# Reading an antibody interface on a MarR-type protein

A lysine on one of the target's helices sits where both antibody chains meet, with greasy side chains against it and acidic ones pairing with its charge. The target is an HTH marR-type domain-containing protein from Lactobacillales, and the binder is an antibody Fv. Every complex here is a computer model, and every binding outcome is a prediction drawn from it.

Target sequence: MNTAYLLLNASKKLKYNLNQTMEHYGLTAQQWAVIQRIGQSEESLTAGQISQSLDIDKQTLSGIIKRLEEKNLIVRHRVPTDRRAFLLHLSSDEEKDLRLYKKASEEVLEQFLSPLTLTERETLDHLLSKLQYEGENG

Starting design: VH: EVQLVESGAEVKKPGSSVKVSCKASGGIFTAYAITWVRQAPGQGLEWVGGFDLYSRKANYAQKFQGRVTITADESTSTAYMELTSLTSEDTAVYYCARKKNWLFPGFYPWGQGTLVTVSS VL: DIQLTQSPSSLSASVGDRVTITCQASQDIFSDLNWYQQKPGKAPNLLIYDAYNLRTGVPSRFRGSGSGTDFTFTISSLQPEDIATYYCQQSYSDSYTFGQGTRLEIK

In silico complex, binder last:
């Protein structure tokens, strides 16, 4: 049981620190999460796919997408075979601003993990992967 | 999903030019960049250049500046790499690959490669 | 250009071994380093981007770590299908460069 509370509390601390940092760049943590989901996906994503994967209701996500478009951070394209669907991708960059967001989020993660040695981080990654992927059917 | 298919192998004489094509299918062609990487026999990977299909800007490795031109034809979803003034040192497999964006900066997927042989 | 130096240039290991490959950059590239696997006669295949991020569908035995100038690629338990040459590649600069490669063989 202590492990479950530690995991929940660590997650909350990381989310809080990320939100504080991204607010200096005019982004909420949810906006950043949407950007990351779009950018790190191998495939172009629809809003429905993002809503499902981030567990964000479609109405809330629509507002997030609109604000990100207003900031020129994402672009939508209509799906040729389904006129009600859009594919989302990151704007082709003006790399300086976007690299600052990426660098800031990486510094939050590094600071959060700084009490751990490299070996401890490897062990933690392995254990968390077991809980998420290897434990599903075994 | 995005797939990249390259043109067939070529045999060229020194001093000539070669133009390799890379046809994309899947995804939105203008949403990413196409990049070119070559590999001489038994050697490592060497970046040649790329073309951002959205901004329509090309960039080239210094070593190839002045000899390489990378272009794209949106109507056929095809990118091209042309290398001029060929020497035997240009004998290599030439790969195209997708570079999606600044949060997914690795090259994926790759074409199957085009062998260009430069011999007299 | 940013030079990347991999170590070792080649290695042999047994199935089940932990394998470690390093990549050293000639300057600080933060976390802008990618790892590729290339099997004989095939195109390279992206395994890891931005030092840590495993591409979807890549087995969890592959792991990347490091930042700044020193990066590590690890296979936690070597499998027969992991015979390949491995390359690091930096994406910090728009003039992309690759390490010279590390050839991995099974004993």
């Amino acid at each position: 049981m202590n492990t479950a509370y530690l995991l929940l509390n660590a997650s909350k601390k990381l989310k809080y620190n990320l939100n504080q940092t991204m607010e200096h760049y005019g982004l909420t943590a949810q906006q950043w999460a949407v950007i990351q989901r779009i950018g790190q996906s191998e495939e172009s994503l629809t809003a429905g796919q993002i809503s499902q994967s981030l567990d964000i209701d479609k109405q809330t996500l629509s507002g997030i997408i609109k604000r990100l478009e207003e900031k020129n951070l994402i672009v939508r394209h209509r799906v040729p075979t389904d006129r009600r669907a859009f594919l989302l991708h990151l704007s082709s960059d003006e790399e300086k601003d976007l690299r600052l967001y990426k660098k800031a989020s990486e510094e939050v993660l590094e600071q959060f993990l700084s009490p751990l040695t490299l070996t401890e981080r490897e062990t933690l990654d392995h254990l968390l992967s077991k809980l998420q992927y290897e434990g599903e059917n075994g | 999903e995005v797939q990249l298919v390259e043109s067939g192998a070529e045999v060229k004489k020194p001093g000539s030019s070669v133009k390799v094509s890379c046809k994309a299918s899947g995804g939105i062609f203008t949403a990413y960049a196409i990049t070119w990487v070559r590999q001489a026999p038994g050697q490592g990977l060497e970046w040649v250049g790329g073309f951002d299909l959205y901004s329509r800007k090309a960039n080239y490795a210094q070593k190839f500046q002045g000899r390489v031109t990378i272009t794209a034809d949106e109507s056929t979803s095809t990118a091209y790499m042309e290398l001029t003034s060929l020497t035997s040192e240009d004998t290599a497999v030439y790969y195209c690959a997708r570079k999606k964006n600044w949060l997914f900066p690795g090259f994926y997927p790759w074409g199957q490669g085009t062998l260009v042989t430069v011999s007299s | 250009d940013i030079q990347l130096t991999q170590s070792p240039s080649s290695l042999s290991a047994s199935v089940g071994d932990r394998v470690t490959i390093t990549c050293q950059a000639s300057q600080d590239i933060f976390s802008d380093l990618n790892w590729y696997q290339q099997k004989p006669g095939k195109a390279p295949n992206l395994l890891i981007y931005d030092a840590y991020n495993l591409r979807t569908g890549v087995p969890s035995r592959f792991r990347g770590s490091g930042s700044g100038t020193d990066f590590t690629f690890t296979i936690s338990s070597l499998q027969p299908e992991d015979i390949a040459t491995y390359y690091c590649q930096q994406s910090y600069s728009d003039s992309y460069t690759f390490g010279q490669g590390t050839r991995l063989e099974i004993k």

Binder residues carry HC (heavy chain) or LC (light chain), numbered sequentially along each chain. Unprefixed residues are the target's. Each mutant is made from, and compared with, the incumbent, the best design so far.

## HC Asn101Gln and LC Phe30Tyr

Problem: HC Asn101, in CDR-H3, hydrogen-bonds to the Gly39 backbone and touches Leu90. LC Phe30, in CDR-L1, rests on Lys103. Is this mutant a poorer predicted binder than the incumbent?

Solution: Yes, far poorer, so the starting design stays. The model finds no reliable pose. A longer amide might misplace the backbone bond, but the mutations' effects cannot be separated.

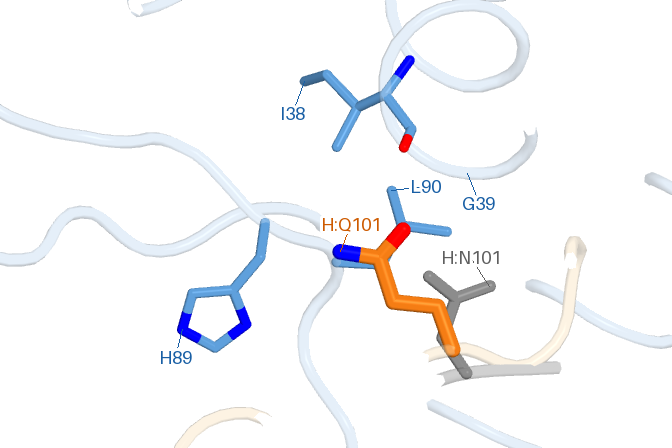
HC Asn101Gln near Gly39 and Leu90, with the old side chain gray, the new one orange and target residues blue. Dashes in these pictures mark polar contacts in a single prediction; a bond that most other predictions lack is treated as absent in the text.

## HC Trp102Arg and LC Asp32Trp

Problem: HC Trp102 lies against Trp32, Ile35, Leu90, Leu98 and Lys102. LC Asp32 pairs with Lys102 but sits near the like-charged Glu106. Would I regret ordering this mutant?

Solution: No, predicted binding improves, and it becomes the incumbent. HC Arg102 forms a salt bridge with Glu95, while HC Leu103 takes over contact with Trp32 and Leu98. LC Trp32 spreads across Arg99, Lys102 and Lys103 and hydrogen-bonds to Glu106. New pairings and relieved repulsion plausibly both contribute.

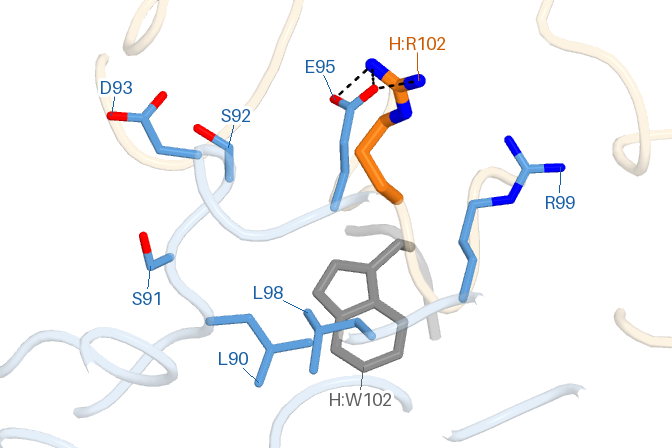
HC Trp102Arg with Glu95, Leu98 and Arg99.

## LC Asp50Leu and LC Tyr92Phe

Problem: LC Asp50, in CDR-L2, salt-bridges Lys102 near Glu106. LC Tyr92, in CDR-L3, bonds to Arg99 through its own backbone. Claim: mutant and incumbent are predicted to bind about equally. True or false?

Solution: False; the mutant is predicted to bind worse and is dropped. LC Phe92 keeps the backbone bond and leans on Arg99, but LC Leu50 only grazes Lys102. The lost charge pair is a likely cost.

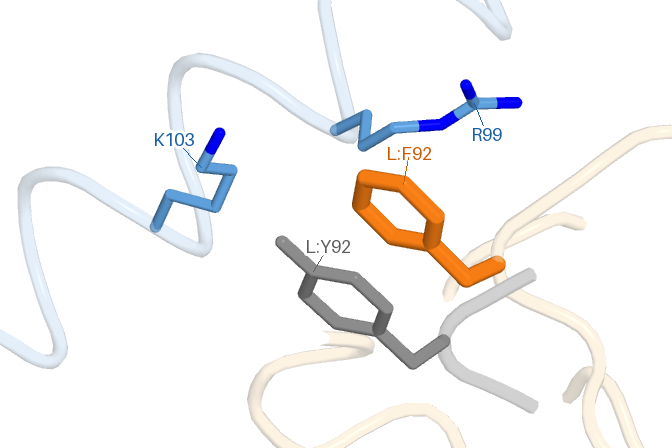
LC Tyr92Phe beside Arg99 and Lys103.

## HC Lys100Tyr and LC Arg55Lys

Problem: HC Lys100 bonds to the Gln40 backbone and touches Glu42, which LC Arg55 salt-bridges. I only have budget for predicted improvements. Does this mutant qualify?

Solution: It doesn't; predicted binding goes down, and the incumbent stays. HC Tyr100 shifts to Glu43 and Ser44, and LC Lys55 touches Glu42 without a salt bridge. This acidic loop seems to suit the original basic pair better.

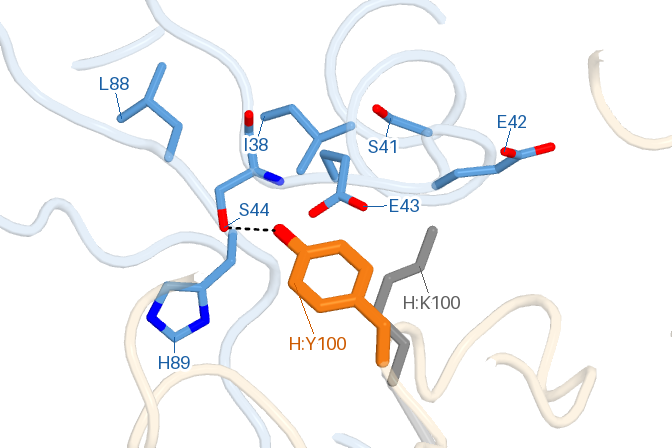
HC Lys100Tyr along Ser41, Glu42, Glu43 and Ser44.

## HC Tyr108His and LC Phe30Tyr

Problem: HC Tyr108, in CDR-H3, lies against Glu42, and LC Phe30 against Lys103. Is this mutant a poorer predicted binder than the incumbent?

Solution: No, it is a better one, and both mutations carry forward. HC His108 hardly reaches Glu42. LC Tyr30 covers Lys103, Glu106 and Glu107 and hydrogen-bonds to Glu107, a plausible benefit of its hydroxyl. This also points to HC Asn101Gln as the trouble in the first mutant, although the background differs.

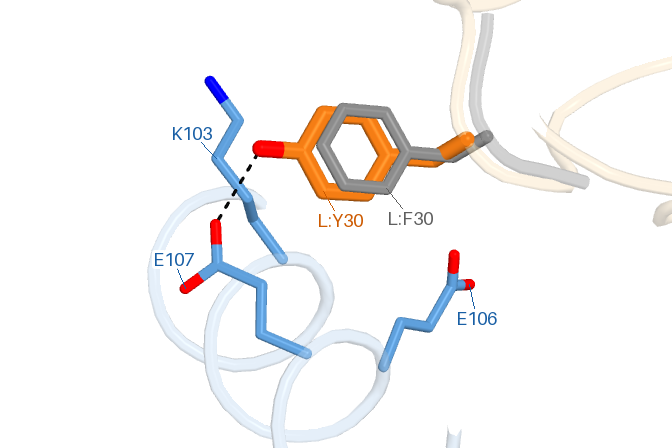
LC Phe30Tyr with Lys103, Glu106 and Glu107.

## LC Asp50Asn and LC Tyr92Leu

Problem: LC Asp50 pairs with Lys102. LC Tyr92 keeps its backbone bond to Arg99 and now also touches and hydrogen-bonds to Lys103. Would I regret ordering this mutant?

Solution: Probably; predicted binding gets far worse, so it is set aside. Neutral LC Asn50 scarcely meets Lys102, LC Leu92 retains only the backbone bond, and LC Tyr30 loses Glu107. Loosening the hold on both lysines may explain the drop.

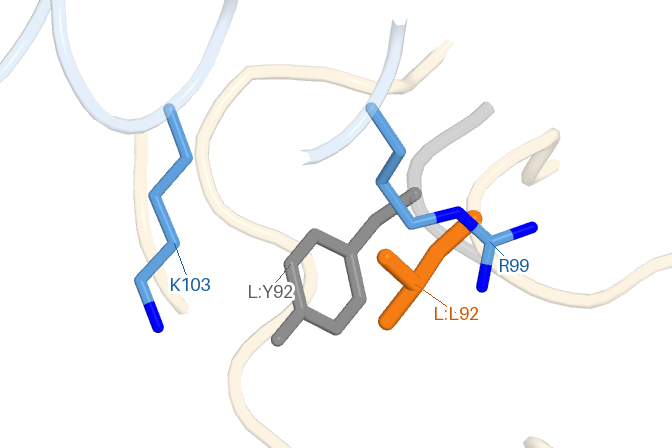
LC Tyr92Leu beside Arg99 and Lys103.

## HC Lys100Tyr and LC Tyr30Phe

Problem: HC Lys100 here bonds to the backbone of Gly39, Gln40 and Ser41, and LC Tyr30 to Glu107. Claim: mutant and incumbent are predicted to bind about equally. True or false?

Solution: False; the mutant is predicted to bind far worse and is discarded. HC Tyr100 merely rests on Glu42, and LC Phe30 touches Glu107 without a hydrogen bond. A flexible amine probably reaches backbone carbonyls better than a rigid ring, though the missing LC hydroxyl may matter too.

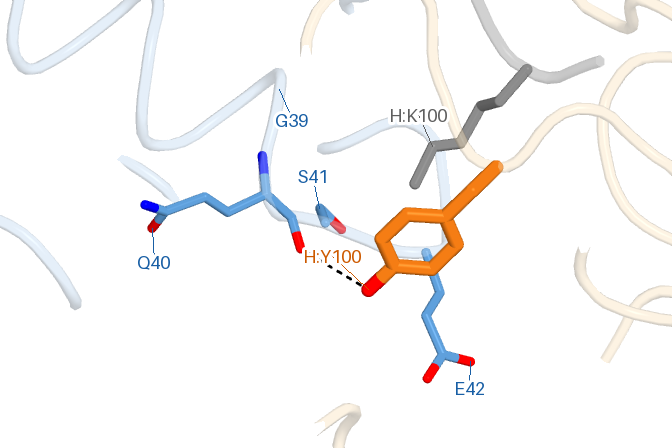
HC Lys100Tyr beside Gly39, Gln40, Ser41 and Glu42.

## HC Ile28Leu and HC Arg98Asn

Problem: HC Ile28, in CDR-H1, sits on the strand residues His77 and Leu87. HC Arg98, in CDR-H3, bonds to the Glu42 backbone. With budget only for predicted gains, does this mutant qualify?

Solution: It doesn't; predicted binding falls, and the incumbent remains. Neither new residue keeps a lasting contact. Asparagine is probably too short, and leucine's different branching may fit the strands less well.

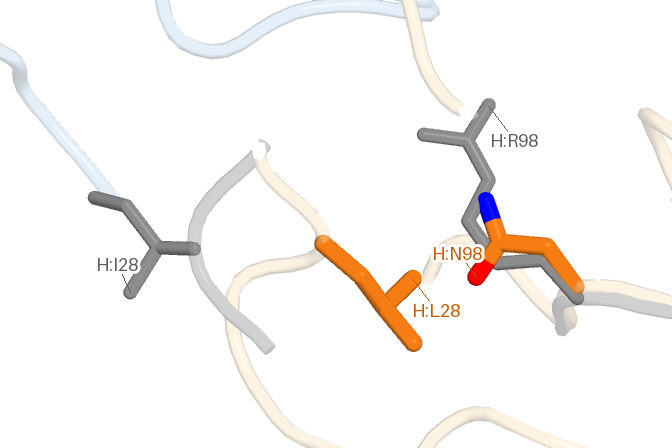
HC Ile28Leu and HC Arg98Asn, with the old binder laid onto the new pose and no target residue close enough to draw.

## HC Thr30Ile and HC Ala31Tyr

Problem: In CDR-H1, HC Thr30 makes no lasting contact, and HC Ala31 touches His89. Is this mutant a poorer predicted binder than the incumbent?

Solution: No, it is a better one and takes over with both mutations. HC Ile30 stays clear of the target, while HC Tyr31 spans Val75, His77 and His89. A broad ring covering these strands is the likelier explanation, though it is not tested alone.

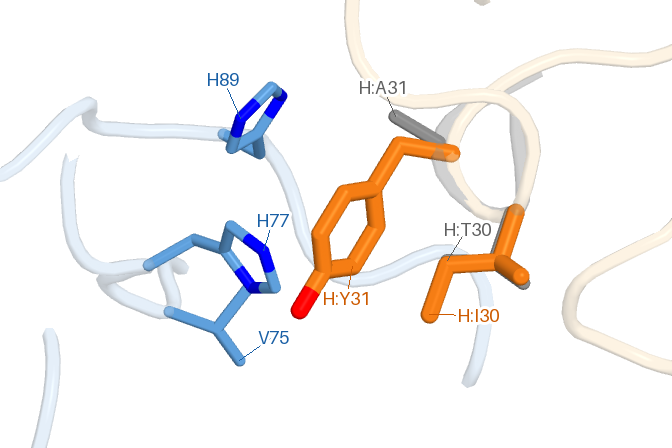
HC Ala31Tyr and HC Thr30Ile with Val75, His77 and His89.

## HC Asp52Asn and HC Arg98Lys

Problem: HC Asp52, in CDR-H2, just brushes Ser92, and HC Arg98 bonds to the Glu42 backbone. Would I regret ordering this mutant?

Solution: Probably; predicted binding gets worse, and neither mutation is kept. HC Asn52 still brushes Ser92, but HC Lys98 loses its hold, and HC Arg102 gives up its bonds to Glu95. Charge alone seems insufficient at HC 98, where arginine's reach may count.

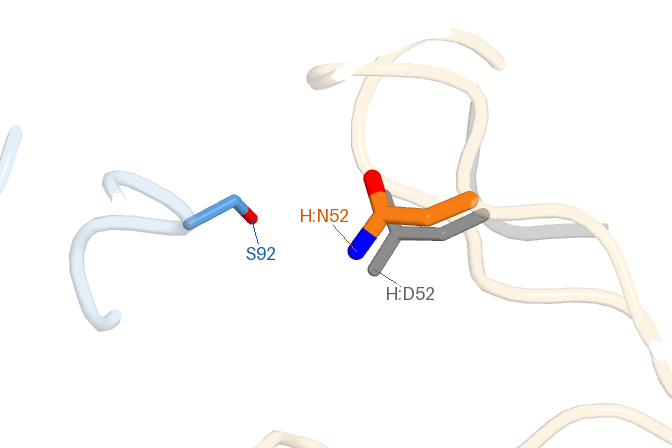
HC Asp52Asn near Ser92.

## HC Arg56Gly and LC Tyr96Pro

Problem: Neither HC Arg56, in CDR-H2, nor LC Tyr96, in CDR-L3, consistently touches the target. Claim: mutant and incumbent are predicted to bind about equally. True or false?

Solution: True, about equally in the model, so the incumbent stays. Both replacements also lie outside the interface, which probably explains why such drastic changes matter so little.

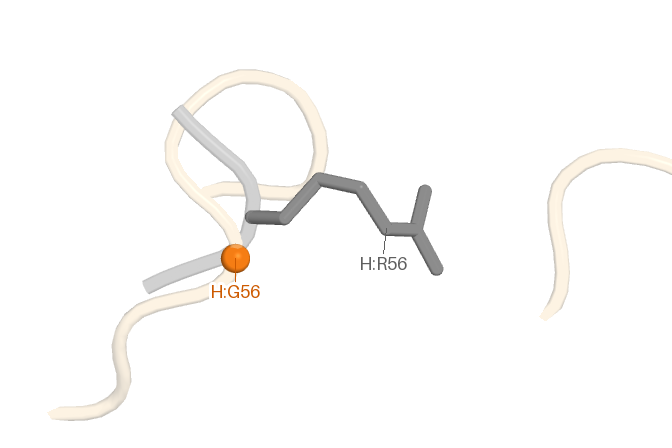
HC Arg56Gly, with no target residue close enough to draw.

## HC Tyr31Arg and HC Asn101Asp

Problem: HC Tyr31 covers Val75, His77 and His89. HC Asn101 bonds to the Gly39 backbone and touches Leu90. My budget covers only predicted improvements. Does this mutant qualify?

Solution: It doesn't; predicted binding drops sharply, and it is rejected. No dependable pose emerges. Aspartate cannot donate a hydrogen bond to a backbone carbonyl, and arginine may suit the strands poorly; either could be responsible.

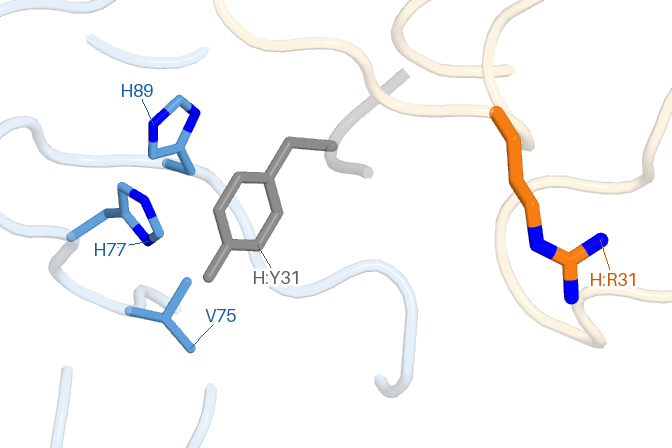
HC Tyr31Arg with Val75, His77 and His89, the mutant laid onto the earlier design's pose.

## HC Tyr31Ile and LC Trp32Gln

Problem: HC Tyr31 lies across the strands. LC Trp32 covers Arg99, Lys102 and Lys103 and bonds to Glu106. Is this mutant a poorer predicted binder than the incumbent?

Solution: Yes, far poorer, so the incumbent holds. HC Ile31 makes no stable contact, LC Gln32 reaches only Lys102, and neighbouring LC Ser31 loses its bonds to Glu106. The smaller side chains apparently cannot cover what the rings do.

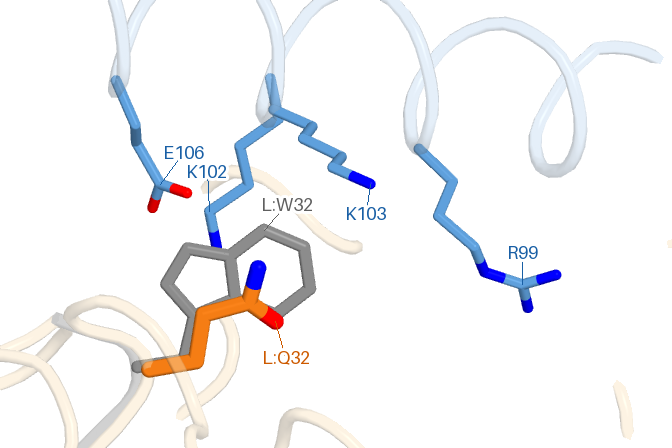
LC Trp32Gln with Arg99, Lys102, Lys103 and Glu106.

## HC Asp52Asn and LC Tyr92Gln

Problem: HC Asp52 grazes Ser92. LC Tyr92 lies against Arg99 and Lys103 and hydrogen-bonds to both. Would I regret ordering this mutant?

Solution: Probably; predicted binding gets far worse, and it is dropped. HC Asn52 drifts from the target, and LC Gln92 keeps only the backbone bond to Arg99. Losing the ring looks costly, but HC Asp52Asn appears in two weaker mutants and may contribute.

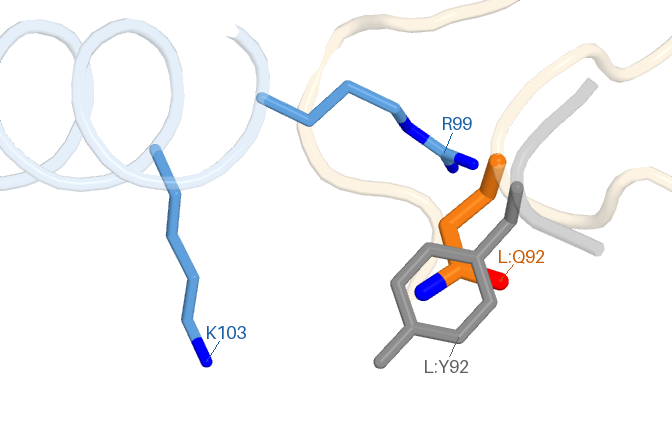
LC Tyr92Gln beside Arg99 and Lys103.

## What this target wants

The best design, predicted to bind far better than the start, carries HC Thr30Ile, HC Ala31Tyr, HC Trp102Arg, HC Tyr108His, LC Phe30Tyr and LC Asp32Trp.

Final design: VH: EVQLVESGAEVKKPGSSVKVSCKASGGIFIYYAITWVRQAPGQGLEWVGGFDLYSRKANYAQKFQGRVTITADESTSTAYMELTSLTSEDTAVYYCARKKNRLFPGFHPWGQGTLVTVSS VL: DIQLTQSPSSLSASVGDRVTITCQASQDIYSWLNWYQQKPGKAPNLLIYDAYNLRTGVPSRFRGSGSGTDFTFTISSLQPEDIATYYCQQSYSDSYTFGQGTRLEIK

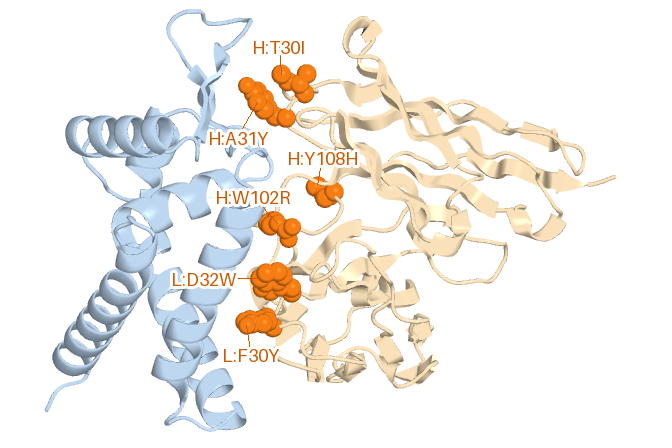
The whole final complex, target pale blue and binder pale orange, with side chains that differ from the start as orange spheres.

Because mutations come in pairs, advice on single positions is inference. Along the helix from Glu95 to Glu107, the predictions favor aromatics that both cover long charged side chains and offer hydrogen bonds: LC Tyr30, LC Trp32 and LC Tyr92. They also favor LC Asp50 opposite Lys102 and HC Arg102 opposite Glu95.

From Gly39 to Glu42, they favor hydrogen-bond donors of the right length, with HC Arg98, HC Lys100 and HC Asn101 bonding to backbone and LC Arg55 pairing with Glu42. On the strands, they favor HC Ile28 and the broad ring of HC Tyr31. HC Leu103, never mutated, supplies nonpolar contact with Trp32, Ile35 and Leu90.

The predictions argue against neutralizing LC Asp50, replacing the contacting aromatics at HC 31, LC 32 and LC 92 with non-aromatic residues, or putting tyrosine at HC 100. Even conservative swaps at HC 98 and HC 101 appear only in mutants with weaker predicted binding.